The starting design is a 125-residue nanobody that sits against a largely helical surface of its target, a DUF2442 domain-containing protein. All structures and binding effects described here are computed, not measured.

Target sequence: MGKEGDLRVWHIPQVPMKAFYVEVKSIEEAIKILNVLANYDDFEFINKVKPDYSNVQGLERWENGGWIEWEDENYNSILEVIDEAE

Starting design: QVQLQESGGGLVQAGGSLRLSCTTSGFLSRRSLISWFRQAPGEEREFVGEILVGNDLTRYADSVKGRFTISRDNAKNTFYLQMNSLKTEDTAVYYCARILRGLPPSKVNSPSTPWGQGTQVTVSS

Predicted complex (target, then binder):
């Protein structure tokens, strides 16, 4: 059960696998975790741990009894926020 | 805003080689993929391959693996698609696009995704 405003990262290393979730406390923490997960997919592929990858990831917020996609005040997804900050 | 322009297309005989260029302007974050797609008349756009700007990691569609190679020249903001052992089935308009790594497929087709205008490759038998 979530509390209003709870955040979690979701990450699918290879579609259509089940999502891997990481509870986070802030947007800053979410960005770090998202980057780590994506970079670790790269590492595993380069080192032949897996034969391919096609990851999809994002951030969800608990709102009104369910997880919904997080967006900033300008309706940007977390990936767009990361892209703008780099 | 990222802008992309493909070049290097042309007519080539089967078994030949051709190198396409994707010249980019604007900022490319480390999370950017430069992805190549192709579309033959009456067919859906098909993924060819891509390179991740942050670490130069490449991957390819099975249909071109071993024949096509993606590389880049950071000094010129240019990305290359080297196409070897060309087949008539490779005939298509080739496009490059900038895509954010991890973006859901539905967002890739969004009008906000920057695409080039395309360059025609024709492989004759």
């Amino acid at each position: 059960m979530g509390k209003e405003g709870d955040l979690r990262v979701w990450h699918i290393p290879q579609v259509p696998m089940k999502a891997f979730y990481v509870e986070v406390k802030s947007i800053e923490e979410a960005i770090k975790i998202l980057n780590v997960l994506a970079n670790y997919d790269d590492f595993e592929f380069i080192n032949k741990v897996k034969p391919d990858y096609s990851n999809v990831q994002g951030l969800e917020r608990w709102e009104n009894g369910g997880w919904i996609e997080w967006e900033d005040e300008n309706y940007n997804s977390i990936l767009e926020v990361i892209d703008e900050a780099e | 805003q990222v802008q992309l322009q493909e070049s290097g297309g042309g007519l080539v005989q089967a078994g030949g080689s051709l190198r396409l260029s994707c010249t980019t302007s604007g900022f490319l974050s480390r999370r950017s993929l430069i992805s190549w797609f192709r579309q033959a008349p009456g067919e859906e756009r098909e993924f060819v391959g891509e390179i991740l700007v942050g670490n130069d990691l490449t991957r390819y569609a099975d249909s071109v693996k071993g024949r096509f190679t993606i590389s880049r020249d950071n000094a010129k903001n240019t990305f290359y698609l080297q196409m070897n052992s060309l087949k008539t089935e490779d005939t298509a308009v080739y496009y490059c696009a900038r895509i954010l790594r991890g973006l859901p497929p539905s967002k890739v087709n969004s009008p906000s995704t920057p695409w080039g205008q395309g360059t025609q490759v024709t492989v004759s038998s």

Residues are numbered sequentially along each chain, not by an antibody scheme. The binder's CDR1 loop lies near target Asp83 and Glu86, while CDR2 covers target Asp42, Phe45 and Ile46. CDR3 spans the two regions, forming salt bridges to both aspartates. Each trial mutates the reference, the best design so far, which is initially this one.

## Trial 1: positions 31, 98 and 101

The binder receives leucine in place of Arg31, tyrosine in place of Arg98 and tryptophan in place of Arg101. Arg31 hydrogen-bonds to target Asn35 and Gln57, while Arg98 and Arg101 pair with target Asp83 and Asp42, respectively. Predicted affinity after these mutations is greatly reduced. No reliable pose emerges, possibly because three positive charges are withdrawn from an acidic surface.

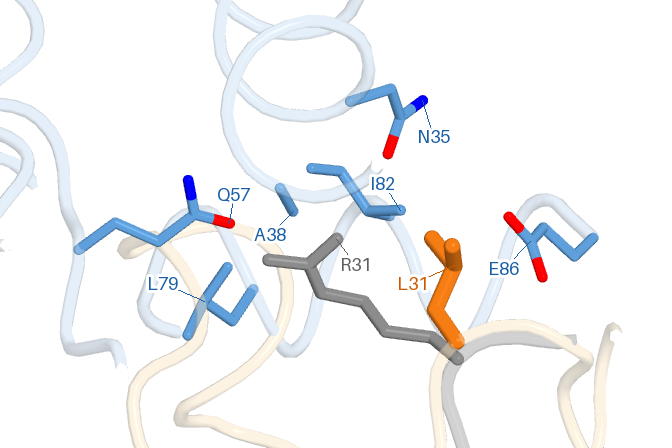
Leucine (orange) in place of Arg31 (gray), overlaid on the reference pose, with target residues including Asn35 and Gln57 in blue. Each close-up shows one of several predicted models, with close polar atoms joined by dashes; a bond that most other predictions lack is treated as absent in the text.

## Trial 2: positions 31, 100 and 104

Tyrosine stands in place of Arg31, and phenylalanine in place of both Leu100 and Pro104. Arg31 bonds to target Asn35 and Gln57, Leu100 rests on target Leu79, Glu80 and Asp83, and Pro104 grazes target Val56. The computed verdict is a large loss. The binder cannot be placed with confidence, and no single ring can be blamed.

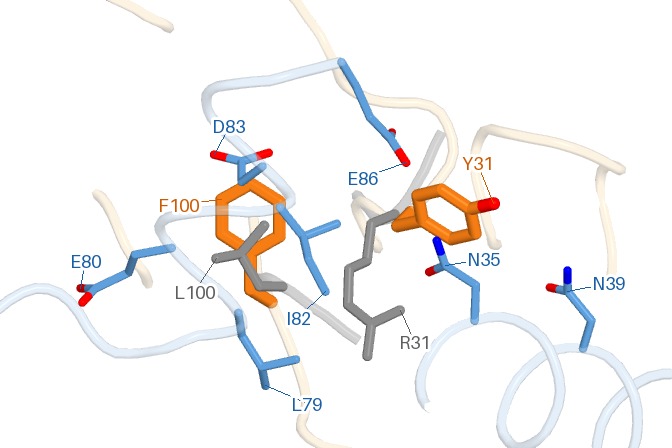
Tyr31 and Phe100 overlaid on the reference pose, near target Asn35, Leu79 and Asp83.

## Trial 3: position 100

Phenylalanine in place of Leu100, which lies against target Leu79, Glu80 and Asp83, is now the only mutation. With it, the modelled binder appears to bind less tightly. Its pose is uncertain, but a rigid ring may fit this helical surface less well than leucine does.

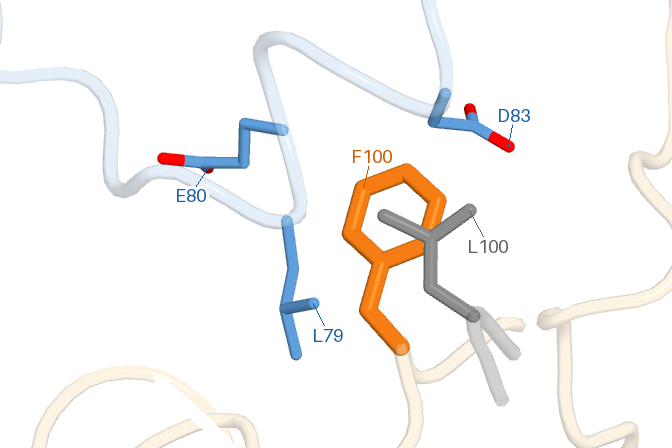
Phenylalanine in place of Leu100, beside target Leu79, Glu80 and Asp83.

## Trial 4: positions 31 and 109

The binder is changed by serine in place of Arg31, the partner of target Asn35 and Gln57, and glycine in place of Asn109, which has no consistent target contact. What follows for predicted binding is impairment. The new contacts are unresolved, though serine is probably too short to reproduce arginine's bonds.

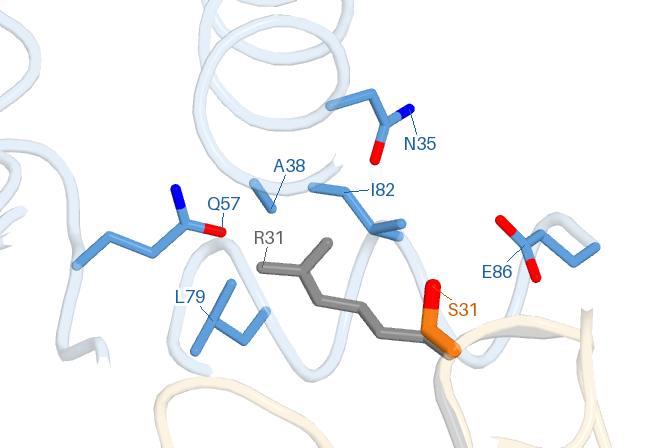
Ser31 overlaid on the reference pose, near target Asn35 and Gln57.

## Trial 5: position 57

Isoleucine stands in place of Leu57, which contacts target Asp42, Phe45, Ile46 and Tyr53. With this mutation, the binder's predicted hold tightens greatly, and the variant becomes the reference. Ile57 keeps the first three contacts, while binder Arg59 now settles against target Phe45 and Tyr53. Isoleucine matches leucine in size but branches nearer the backbone, so the gain plausibly comes from a shape that lets both binder residues share this hydrophobic patch.

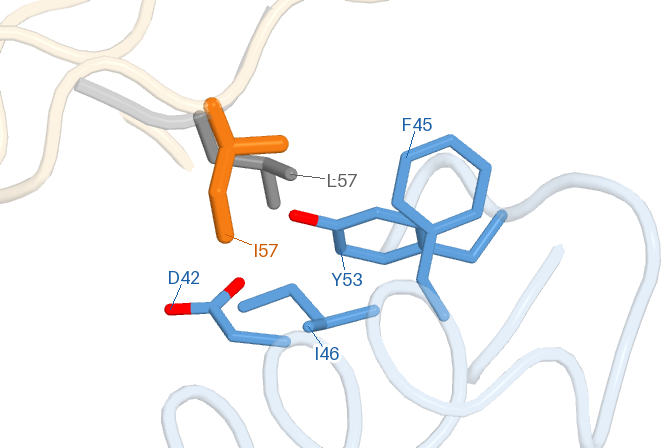
Isoleucine in place of Leu57, beside target Asp42, Phe45, Ile46 and Tyr53.

## Trial 6: positions 27 and 101

This trial puts lysine in place of Phe27, which brushes target Glu86, and asparagine in place of Arg101, which contacts target Ala38, Asn39, Asp42 and Asn55. The modelled interface is less stable. Lys27 bonds to the backbone of target Glu86, but Asn101 only skims target Asn55 and Leu79. Binder Arg59 also loses its aromatic packing, as Ile57 picks up target Tyr53. Losing the salt bridge to target Asp42 may outweigh the added bond.

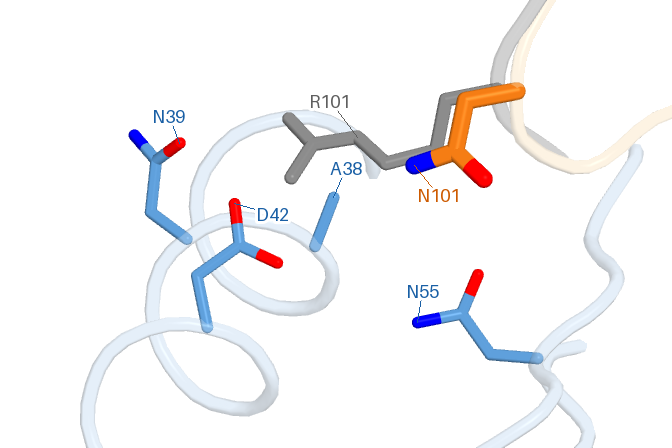
Asparagine in place of Arg101, with target Ala38, Asn39, Asp42 and Asn55.

## Trial 7: positions 31 and 98

The mutations are lysine in place of Arg31, which bonds to target Asn35 and Gln57, and histidine in place of Arg98, which pairs with target Asp83. Expected affinity is sharply reduced. No dependable pose results. Lysine offers fewer hydrogen-bonding directions than arginine, and histidine is shorter and mostly neutral, so either could contribute.

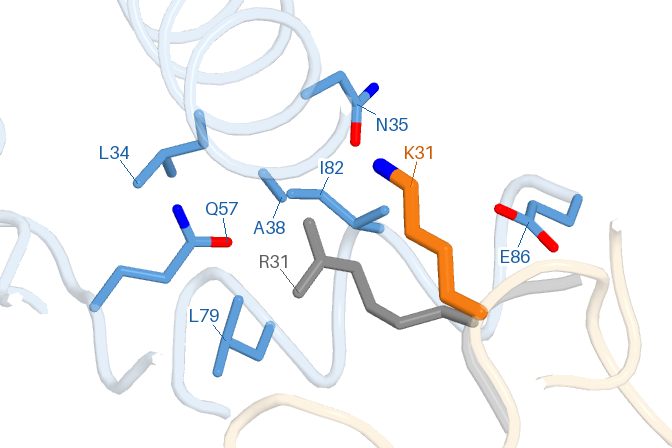
Lys31 overlaid on the reference pose, near target Asn35 and Gln57.

## Trial 8: position 102

Methionine stands in place of Gly102, whose backbone hydrogen-bonds to that of target Gln57. The prediction is a large loss of binding. Although the resulting pose is uncertain, such a close approach of two backbones probably leaves little room for a side chain.

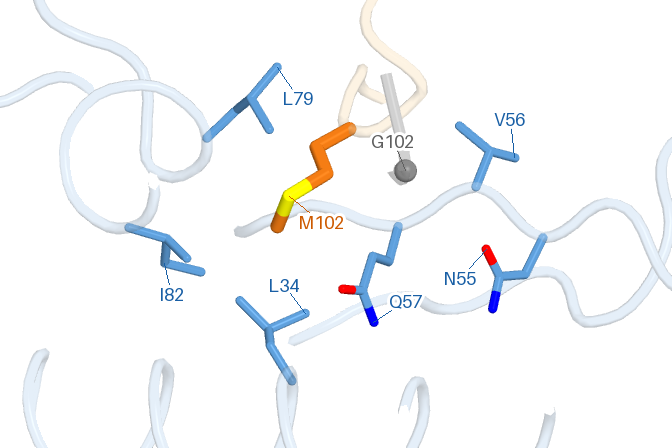
Methionine in place of Gly102, near target Val56, Gln57 and Leu79.

## Trial 9: positions 27 and 103

The binder takes arginine in place of Phe27, which grazes target Glu86, and valine in place of Leu103, which lightly touches target Val56 and Leu79. It is predicted to bind more tightly, and both mutations are carried forward. Val103 keeps the same faint contacts, whereas Arg27 bonds to the backbone of target Glu86. Binder Arg31 gains packing and a backbone hydrogen bond with that glutamate, while Ser29 stops packing there. A positive charge plausibly suits this acidic region, although neither mutation is tested alone.

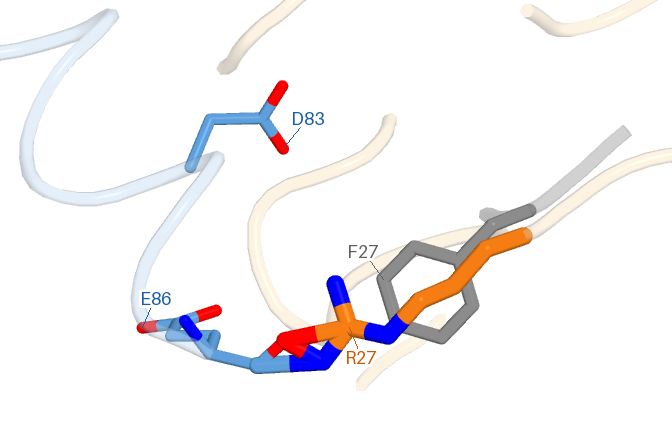
Arginine in place of Phe27, beside target Asp83 and Glu86.

## Trial 10: positions 31, 57 and 100

The binder is changed by methionine in place of Arg31, histidine in place of Ile57 and arginine in place of Leu100. On the target, the first engages Asn35, Gln57, Ile82 and Glu86, the second the Phe45 patch, and the third Glu80 and Asp83 before mutation. Severe impairment of predicted binding follows. Placement becomes unreliable, perhaps because all three loops are disturbed together.

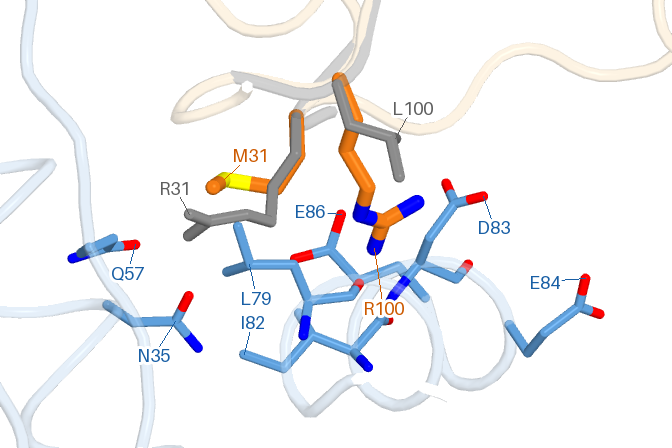
Met31 and Arg100 overlaid on the reference pose, near target Asn35, Gln57 and Asp83.

## Trial 11: position 100

Alanine stands in place of Leu100, which rests on target Glu80 and Asp83. The computed hold on the target loosens greatly, leaving no trustworthy pose. Since phenylalanine also fares poorly, this site seems to need leucine's size and shape as well as its hydrophobicity.

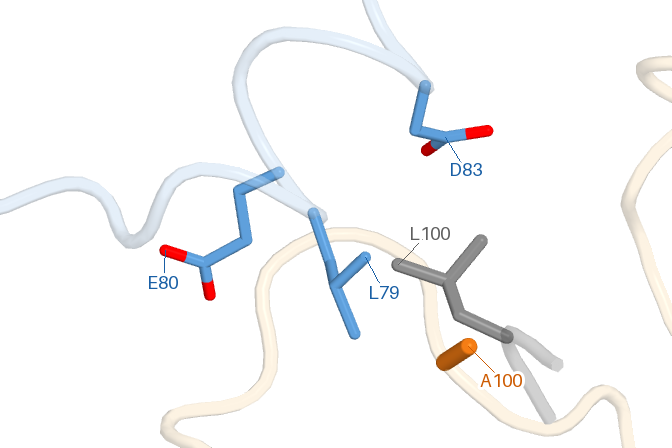
Ala100 overlaid on the reference pose, beside target Leu79, Glu80 and Asp83.

## Trial 12: positions 58, 59 and 104

This trial puts isoleucine in place of Thr58, methionine in place of Arg59 and tyrosine in place of Pro104. Thr58 grazes target Phe45, and Pro104 rests on target Val56. Arg59 lies against target Phe45 and Tyr53, bonds to the latter's backbone and pairs with target Asp52. The modelled interface is more stable, and all three mutations enter the reference.

Ile58 remains peripheral, Met59 keeps the aromatic packing without the polar bonds, and Tyr104 reaches target Trp10 as well as Val56. Binder Arg101 loses its hydrogen bond to target Asn39. Added nonpolar contact may more than repay these losses, but the individual contributions cannot be separated.

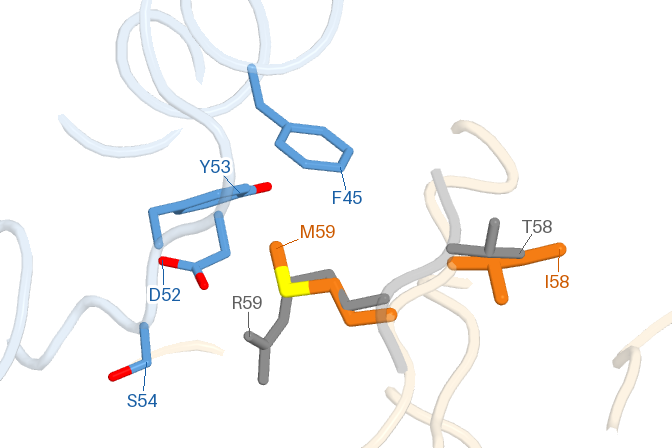
Methionine in place of Arg59 and isoleucine in place of Thr58, near target Phe45, Asp52 and Tyr53.

## Trial 13: positions 101 and 102

Phenylalanine stands in place of Arg101, which contacts target Ala38 and Asp42, and valine in place of Gly102, the backbone partner of target Gln57. Predicted affinity falls steeply. No clear pose remains, and a lost salt bridge and backbone crowding are both plausible causes.

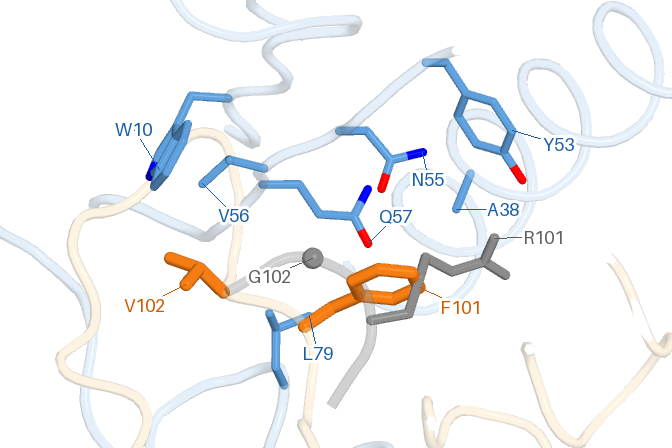
Phe101 and Val102 overlaid on the reference pose, near target Ala38 and Gln57.

## Trial 14: positions 27 and 103

The mutations are tryptophan in place of Arg27, now bonded to the backbones of target Asp83 and Glu86, and isoleucine in place of Val103, which skims target Asn55, Val56 and Leu79. The computed verdict is a loss. Trp27 bonds to and lies against target Glu86 but lacks the bond to Asp83, while Ile103 remains marginal. Losing that bond and the positive charge may explain the result.

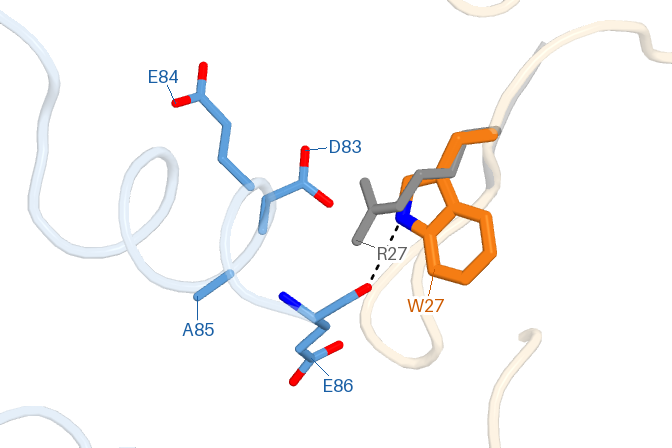
Tryptophan in place of Arg27, beside target Asp83 through Glu86.

## Trial 15: positions 57, 100 and 101

The binder takes leucine in place of Ile57, glutamate in place of Leu100 and aspartate in place of Arg101. The outgoing residues respectively cover the target's Phe45 patch, rest on its Glu80 and Asp83, and pair with its Asp42. The modelled binder appears to bind far less tightly. Its contacts cannot be assigned, but repulsion between the new carboxylates and the target's own is likely.

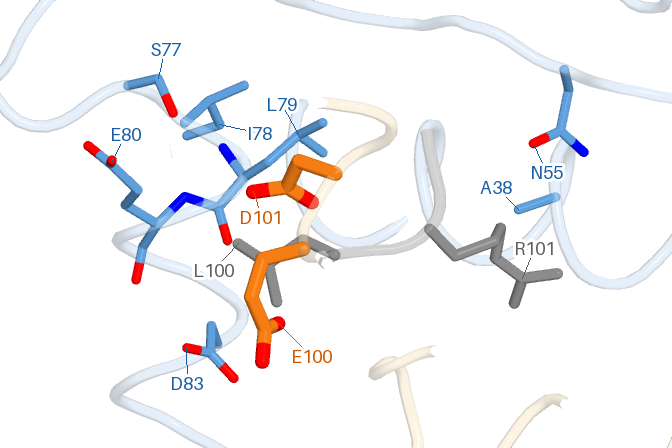
Asp101 and Glu100 overlaid on the reference pose, near target Ala38, Glu80 and Asp83.

## Trial 16: positions 27, 98 and 100

The binder is changed by lysine in place of Arg27, asparagine in place of Arg98 and histidine in place of Leu100. All three outgoing residues engage target Asp83, by hydrogen bond, salt bridge and packing, respectively. What follows for predicted binding is marked impairment. The pose is unresolved, possibly because several contacts around one aspartate are disrupted at once.

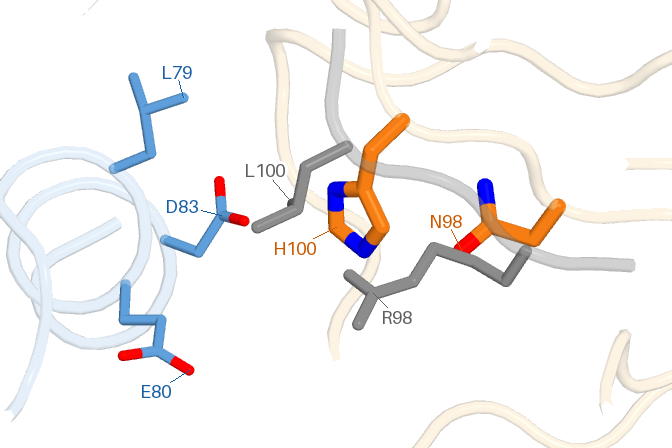
Histidine in place of Leu100 and asparagine in place of Arg98, beside target Leu79, Glu80 and Asp83.

## The resulting design and the target's preferences

The best design is that of trial 12, carrying Arg27, Ile57, Ile58, Met59, Val103 and Tyr104. Its interface is confidently modelled, and its predicted binding is far better than that of the start.

Final design: QVQLQESGGGLVQAGGSLRLSCTTSGRLSRRSLISWFRQAPGEEREFVGEILVGNDIIMYADSVKGRFTISRDNAKNTFYLQMNSLKTEDTAVYYCARILRGVYPSKVNSPSTPWGQGTQVTVSS

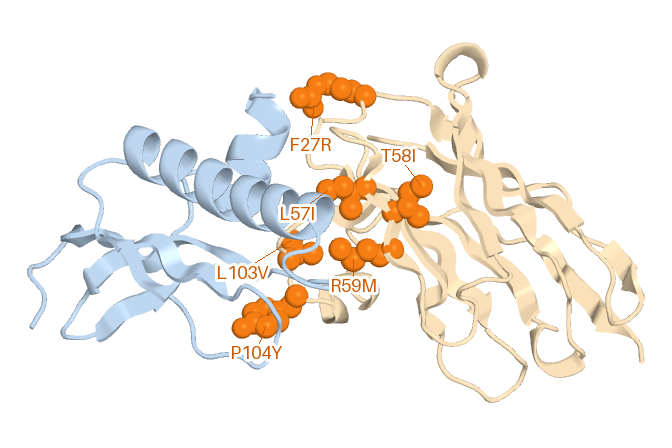
The final complex, with the target pale blue, the binder pale orange and side chains that differ from the start as orange spheres.

The predictions favor a binder that meets the target's acidic and polar groups with arginines: Arg98 at target Asp83, Arg101 at Asp42, Arg31 at Asn35 and Gln57, and Arg27 at the backbone of Asp83 and Glu86. They also favor nonpolar packing, with binder Met59 against target Phe45 and Tyr53, and Tyr104 against target Trp10 and Val56. These preferences all rest on combined mutations.

The firmest evidence comes from single mutations, which favor isoleucine at binder position 57, leucine at 100 and glycine at 102. The predictions argue against a much smaller or aromatic residue at 100, bulk at 102, acidic residues in this stretch of CDR3, and replacement of the arginines at 31, 98 and 101.